User: The target is a predicted Fe-Mo cluster-binding protein of the NifX family, from an unclassified Butyrivibrio.

Target sequence: MKYQVALASYSGENIDLHFGRCVKFLIAEITDNANWEYVDEIDTGLACNGGCDHENIEAVAEKISHCKYALSARIGPGAARILLSKGIKALEIENEIDQAIEKLMIYDRARSDRAVVENT

Starting nanobody, numbered sequentially along the chain: EVQLVESGGGLVQPGGSLTLSCAASGFSIITYPLAWYRQAPGKKRELVAGINTENRPLYMDSVKGRFTISRDNAKNSVYLQMNSLRAEDTAVYYCAAFEVRAYIVDSYWGQGTLVTVSS

Predicted starting complex, target first:
């Protein structure tokens, strides 16, 4: 199944931003055949401006709420819980974007492609 | 101590086959997504194949139909069967395990095993 992923990246090559310091997320779309592509960029504003309060994190989360995952170099547990409450699973992953997405594809395949489907 | 130890690399002719093994110690592989990566000289390390905790494989296009990843939880090991080998498959092959706890992804790597495909 297709899904989208928000990427906290300044460089466009690495997952290199703390979630709270990211003002613009790159959006990747992943398909069942282990392929992915950039599909959007979303200006969210800062989740953490002098502090990481619930309302700012929620505002960012709403703007990327179509994403199944959000990848950042770092994220605090409070922000991760708020994202999850909006249906977004946060992952801390310090990699080049292509390698981070590869790890995600392996991980997500376990969660979406269950053995029950193969038995039918 | 968490360790991944690859074995089975060597010299093989084009069209030949090899089986790579990766033995894990210090943790159980049952709950880990696992992968094989490779790195040719002067090139970036690249994914070859992965396998999830429910035994669902993922293959990169360059190896689909030629390579098979599998796991044996009883032996705490992951394998890569490589068939129809080509010169471009020459690389150091690395075993990897990924752990996802809540929102953190940890990666563990082996030391690598060299595969050379040459006449």
């Amino acid at each position: 199944m297709k899904y989208q992923v928000a990427l906290a990246s300044y460089s466009g090559e690495n997952i290199d931003l703390h979630f709270g310091r990211c003002v613009k997320f790159l959006i990747a779309e992943i398909t069942d055949n282990a392929n992915w592509e950039y599909v959007d960029e979303i200006d969210t504003g800062l989740a953490c401006n002098g502090g990481c309060d619930h309302e700012n994190i929620e505002a960012v989360a709403e703007k990327i709420s179509h994403c199944k995952y959000a990848l950042s170099a770092r994220i605090g547990p409070g922000a991760a819980r708020i994202l999850l409450s909006k249906g977004i699973k946060a992952l801390e992953i310090e990699n080049e974007i292509d390698q981070a997405i590869e790890k995600l594809m392996i991980y997500d395949r376990a969660r979406s492609d269950r053995a029950v489907v193969e038995n039918t | 101590e968490v360790q991944l130890v690859e074995s089975g690399g060597g010299l093989v002719q084009p069209g030949g086959s090899l089986t790579l093994s990766c033995a894990a110690s210090g943790f159980s592989i049952i709950t880990y997504p696992l992968a094989w990566y490779r790195q040719a000289p002067g090139k970036k390390r690249e994914l070859v194949a992965g396998i999830n905790t429910e035994n669902r494989p993922l293959y990169m296009d360059s190896v689909k139909g030629r390579f098979t990843i599998s796991r044996d939880n009883a032996k705490n090991s992951v394998y890569l069967q490589m068939n129809s080998l080509r010169a471009e498959d020459t690389a150091v092959y690395y075993c990897a395990a990924f752990e996802v706890r809540a929102y953190i992804v940890d990666s563990y790597w082996g030391q690598g095993t060299l595969v050379t495909v040459s006449s």

Advisor: Every structure described here, and every gain, loss or lack of change in binding, is computed rather than measured.

User: Good or bad for binding: leucine in place of Val100 and valine in place of Tyr103, in the binder's CDR3?

Advisor: Bad, by prediction, so the start remains the reference. Tyr103 lies against the target's Ile75, Pro77, Ala80, Ala90 and Glu92, and shares a backbone hydrogen bond with Glu92. Valine keeps only the packing against Glu92 and is probably too small for this largely nonpolar patch. Leu100 meets target Tyr107 as valine does.

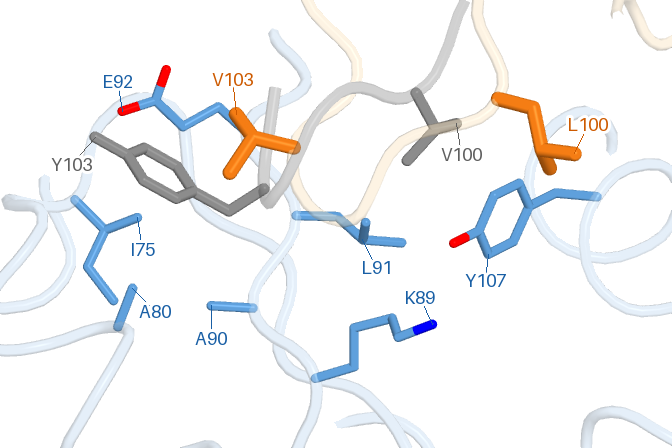
Leucine at 100 and valine at 103 near target Ile75, Glu92 and Tyr107, with old side chains gray, new ones orange and target residues blue. Each close-up shows one of several predicted models, with close polar atoms joined by dashes; only those that persist from model to model count as bonds in the text.

User: Is binding preserved, improved or reduced with valine in place of Ser107 in CDR3?

Advisor: Predicted binding is reduced. Serine hydrogen-bonds to target Lys103, whereas valine has no hydroxyl and finds no lasting partner. Binder Tyr103 also loses target Ile75 and Ala80, so the cost may spread along the loop.

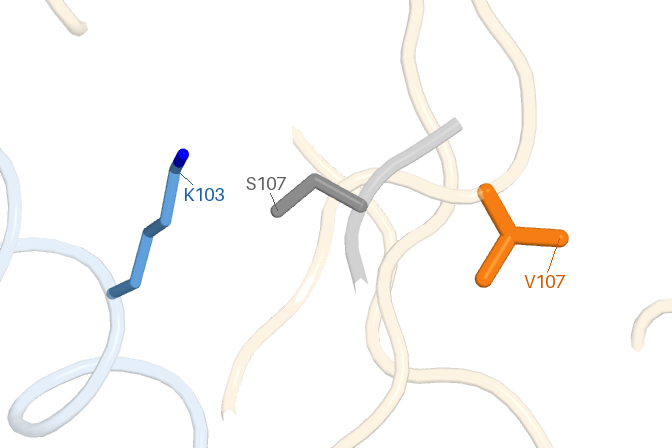
Valine in place of Ser107, beside target Lys103.

User: How does affinity change with isoleucine in place of Gly50 and methionine in place of Ile51, in CDR2?

Advisor: Predicted affinity falls sharply. Both original residues only graze target Ile106. Crowding where glycine sits is plausible, but the mutant cannot be placed reliably, so its contacts offer no explanation.

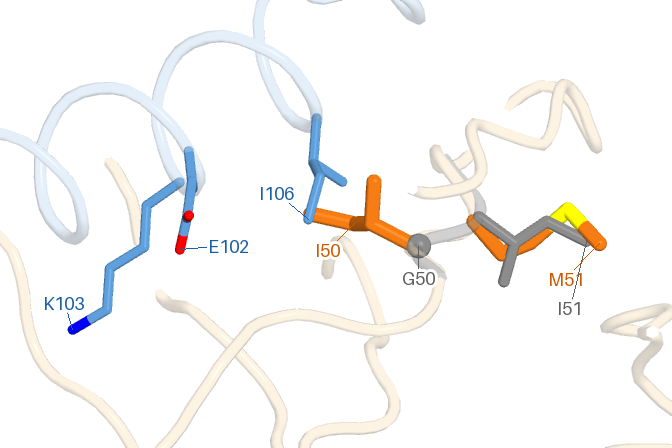
Isoleucine at 50 and methionine at 51, overlaid on the reference pose near target Glu102, Lys103 and Ile106.

User: Does tyrosine in place of Val100, with alanine in place of Tyr103, tend to improve or spoil binding?

Advisor: It tends to spoil it in the predictions. Tyr100 adds contact with target Leu91 and a hydrogen bond to the backbone of target Lys103. Ala103 keeps its backbone bond but gives up all the ring's packing, which probably outweighs those gains.

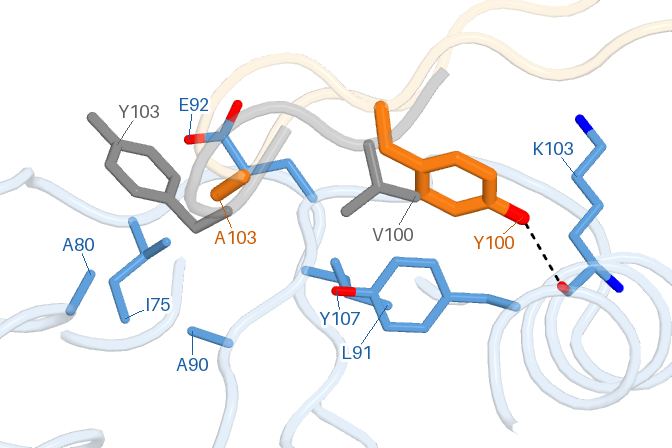
Tyrosine at 100 and alanine at 103, with target Leu91, Glu92, Lys103 and Tyr107.

User: Do aspartates in place of Glu54 in CDR2 and Val100 make a better or a worse binder?

Advisor: A worse binder, as modelled. Position 54 loses its faint touch on target Ala110. Asp100 hydrogen-bonds to target Tyr107, but its CDR3 neighbors lose contacts with the target strand from Lys89 to Leu91. A charge may suit this nonpolar spot poorly, though the two substitutions are not separated.

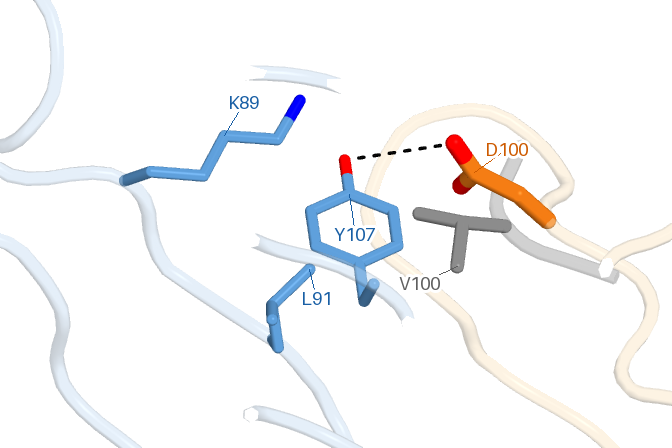
Aspartate in place of Val100, with target Lys89, Leu91 and Tyr107.

User: Good or bad: arginine in place of Val105 and threonine in place of Ser107, both in CDR3?

Advisor: Good, by prediction, and this mutant becomes the reference. Neither new residue holds a steady contact, so their positions lose the links to target Leu91, Glu92 and Lys103. Instead, binder Ala102 takes over a backbone bond to Glu92, while binder Val100 and Ile104 meet Leu91. The loop seems to settle differently, and neither substitution can be credited alone.

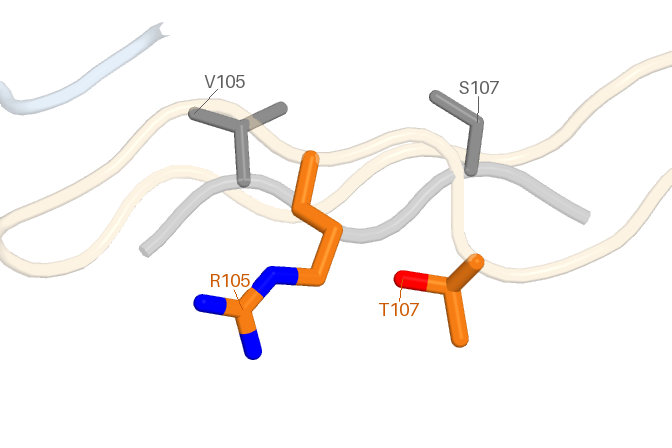
Arginine at 105 and threonine at 107, with the previous binder overlaid on the mutant's pose.

User: Is binding preserved, improved or reduced with aspartate in place of Ala102 in CDR3?

Advisor: Predicted binding improves, and Asp102 joins the reference. It keeps alanine's backbone bond to target Glu92, while binder Leu58 and Tyr59 gain contacts with target Asn33. The local contacts do not explain the advantage.

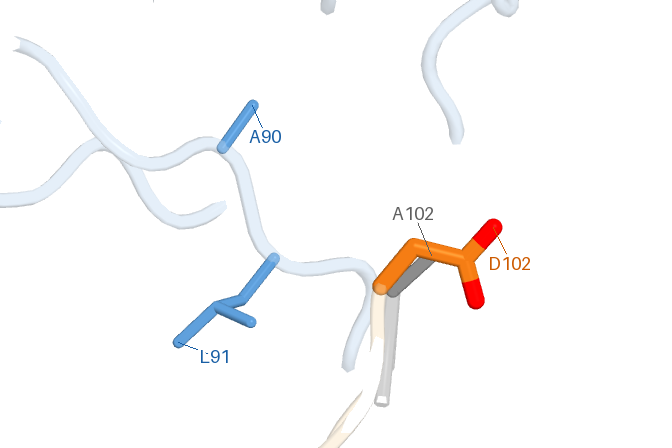
Aspartate in place of Ala102, near target Ala90 and Leu91.

User: Describe the change in affinity with tyrosine in place of Phe98 and asparagine in place of Tyr103, in CDR3.

Advisor: Predicted affinity falls steeply. Tyr98 retains phenylalanine's packing against target Lys103 and Ile106 and adds a hydrogen bond to the Lys103 backbone. Asn103 rests against target Glu92, as tyrosine does in this reference. The contacts with target Asn33 disappear, but that hardly accounts for so large a drop.

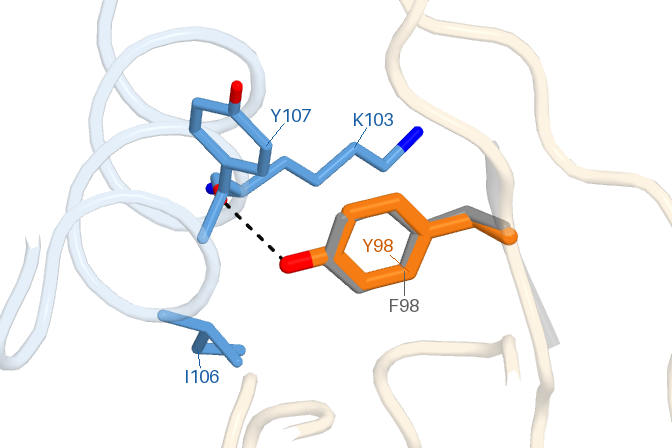
Tyrosine in place of Phe98, among target Lys103, Ile106 and Tyr107.

User: Does asparagine in place of Pro33 in CDR1, with valine in place of Arg105, improve or spoil binding?

Advisor: It is expected to improve it, and both enter the reference. Proline only brushes target Ile106, whereas binder Asn33 rests against target Tyr107. The restored Val105 meets target Leu91 and Ile93, a nonpolar match that arginine does not offer. Binder Tyr103 regains target Ile75 and Pro77, and binder Asp102 moves its backbone bond to target Lys89. Either substitution could be responsible.

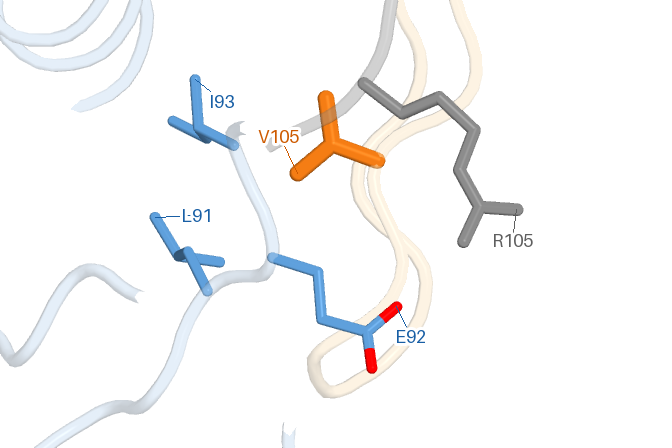
Valine in place of Arg105 near target Leu91, Glu92 and Ile93, with the previous binder overlaid on the mutant's pose.

User: Does serine in place of Thr107 make a better or a worse binder?

Advisor: Neither; predicted binding stays comparable, and the reference keeps threonine. Both hydrogen-bond to target Lys103, suggesting that threonine's extra methyl matters little here.

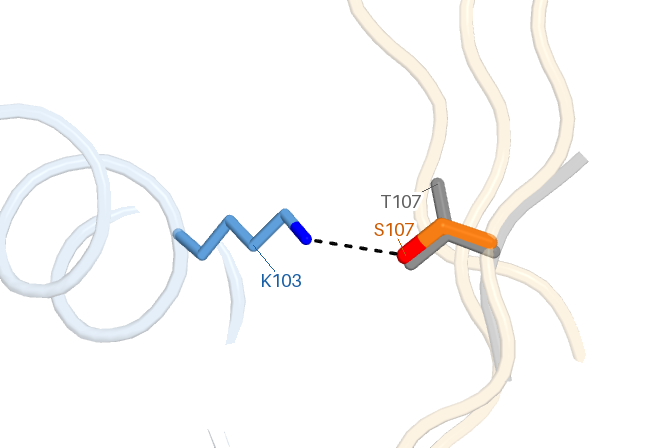
Serine in place of Thr107, beside target Lys103.

User: Good or bad: phenylalanine in place of Glu54 and tryptophan in place of Tyr103?

Advisor: Neither, by prediction, so the reference stands. Position 54 trades target Ala110 for Arg111. Tryptophan reproduces tyrosine's contacts, so that patch apparently accepts a larger ring.

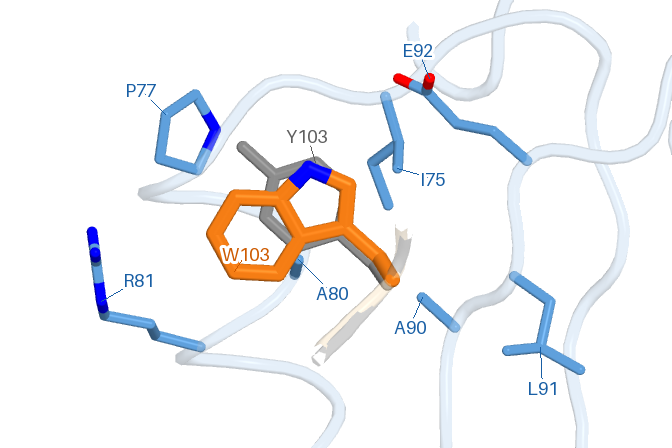
Tryptophan in place of Tyr103, with target Ile75, Pro77, Ala80, Ala90 and Glu92.

User: Is binding preserved, improved or reduced with threonine in place of the binder's Asn33 and alanine in place of Gly50?

Advisor: Predicted binding is greatly reduced. Thr33 loses target Tyr107. Ala50 presses against target Ile106, while binder Asn52 loses its packing and hydrogen bond there and bonds to target Asp113. Even a methyl at 50 may displace the target helix, although Thr33 could share the blame.

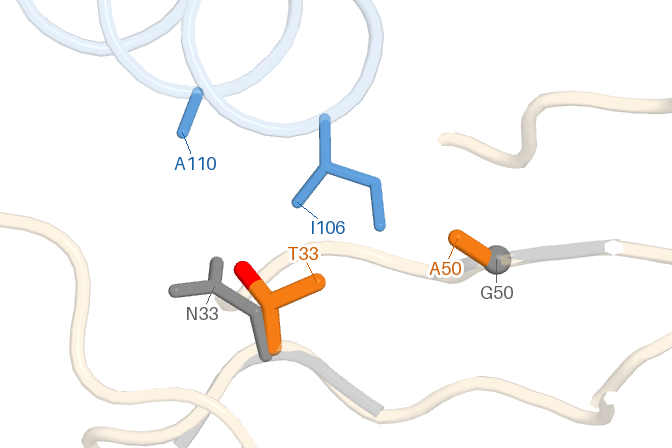
Threonine at 33 and alanine at 50 near target Ile106 and Ala110, with the reference overlaid on the mutant's pose.

User: What happens to affinity with isoleucine in place of Val100 and phenylalanine in place of Tyr103?

Advisor: Predicted affinity holds steady, and neither is carried forward. Ile100 keeps target Tyr107 and also reaches Leu91. Phenylalanine makes all of tyrosine's contacts, implying that the ring matters more than its hydroxyl.

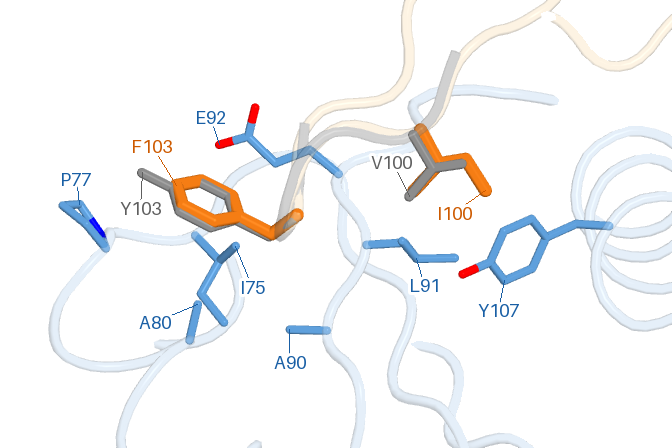
Isoleucine at 100 and phenylalanine at 103, with target Ile75, Pro77, Leu91 and Tyr107.

User: Does proline in place of the binder's Asn33, with aspartate in place of Asn52 in CDR2, improve or spoil binding?

Advisor: It is expected to spoil it. Pro33 gives up target Tyr107, and Asp52 leaves target Ile106 for Arg109. Aspartate's side chain cannot donate a hydrogen bond to a backbone carbonyl as asparagine's can, which may contribute. Binder Leu58 also loses target Met105 and Ile106, and a new salt bridge from binder Asp102 to target Lys89 apparently does not compensate.

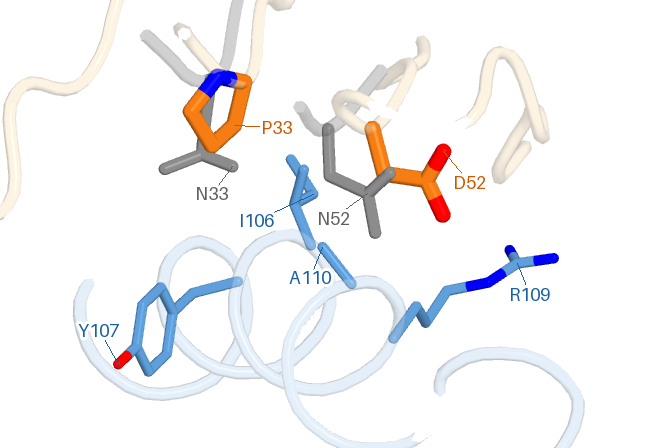
Proline at 33 and aspartate at 52, with target Ile106, Tyr107 and Arg109.

User: Do threonine in place of Ile51 and serine in place of Pro57, in CDR2, make a better or a worse binder?

Advisor: Neither; modelled binding is comparable, and the reference is unchanged. Position 51 still just skims target Ile106. Position 57 bonds to target Arg109 through its backbone, which probably explains why serine can stand in.

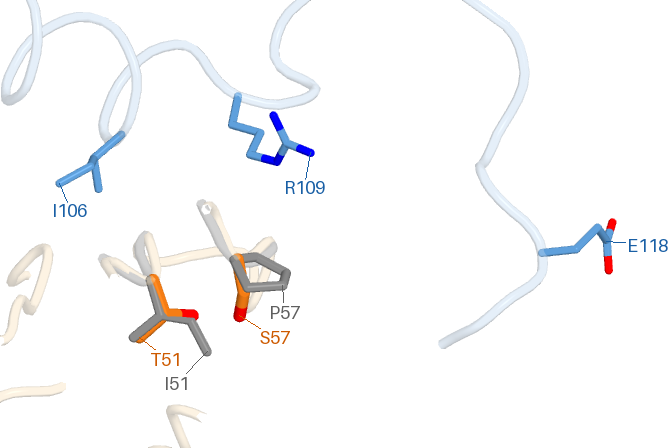
Threonine at 51 and serine at 57, near target Ile106 and Arg109.

User: Good or bad: serine in place of Asn55 and alanine in place of Arg56, in CDR2?

Advisor: Neither, by prediction, so they are not kept. Position 55 has no lasting contact either way. Alanine still leans on target Arg109, so the binder arginine's length and charge seem dispensable.

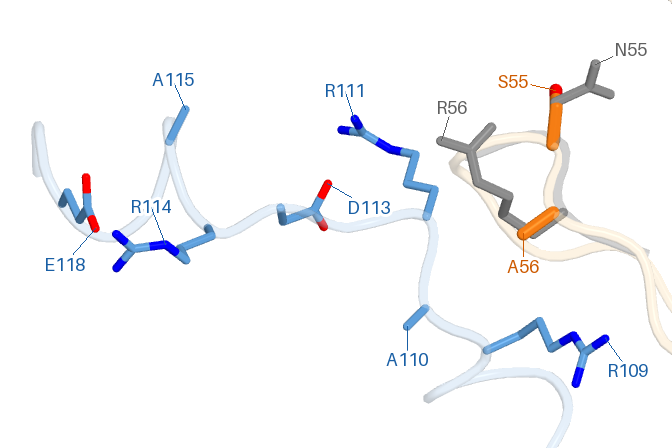
Serine at 55 and alanine at 56, near target Arg109, Ala110 and Asp113.

User: Which design ranks best overall?

Advisor: The one with asparagine in place of Pro33, aspartate in place of Ala102 and threonine in place of Ser107. It is predicted to bind far better than the start, with a confidently modelled interface.

Its sequence: EVQLVESGGGLVQPGGSLTLSCAASGFSIITYNLAWYRQAPGKKRELVAGINTENRPLYMDSVKGRFTISRDNAKNSVYLQMNSLRAEDTAVYYCAAFEVRDYIVDTYWGQGTLVTVSS

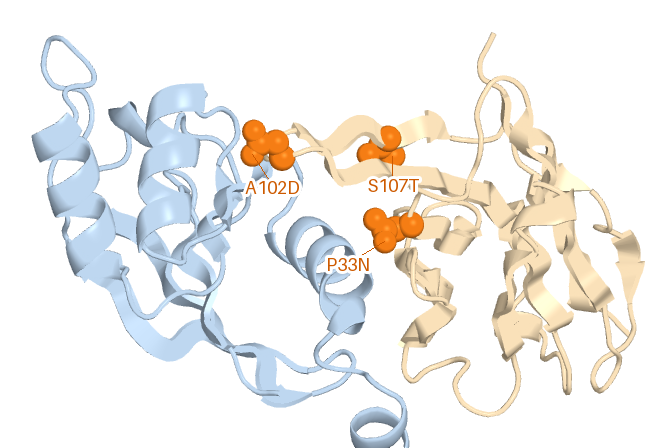
The whole final complex, with the target pale blue, the binder pale orange and side chains that differ from the start as orange spheres.

User: What does this target want from a binder?

Advisor: The predictions favor a CDR3 that pairs with the target's backbone at Glu92 and covers the nonpolar surface nearby. That means an aromatic ring at binder position 103, valine at 105 against target Leu91 and Ile93, valine or isoleucine at 100 against target Tyr107, and Phe98 against target Lys103 and Ile106. They also favor aspartate at 102, and serine or threonine at 107 within reach of target Lys103.

Along the target helix, the favored binder places Asn33 against Tyr107, Gly50 and Asn52 beside Ile106, and Leu58 across Met105, Ile106 and Arg109. In the framework, which is not varied, Lys44 forms salt bridges with target Glu96 and Asp98, and Leu47 meets target Glu102 and Ile106. Binder positions 54 to 57 appear more forgiving.

The predictions disfavor valine at binder position 107. From paired substitutions only, they also caution against small nonaromatic residues at 103, side chains at 50, aspartate at 52 or 100, and tyrosine at 98 combined with asparagine at 103.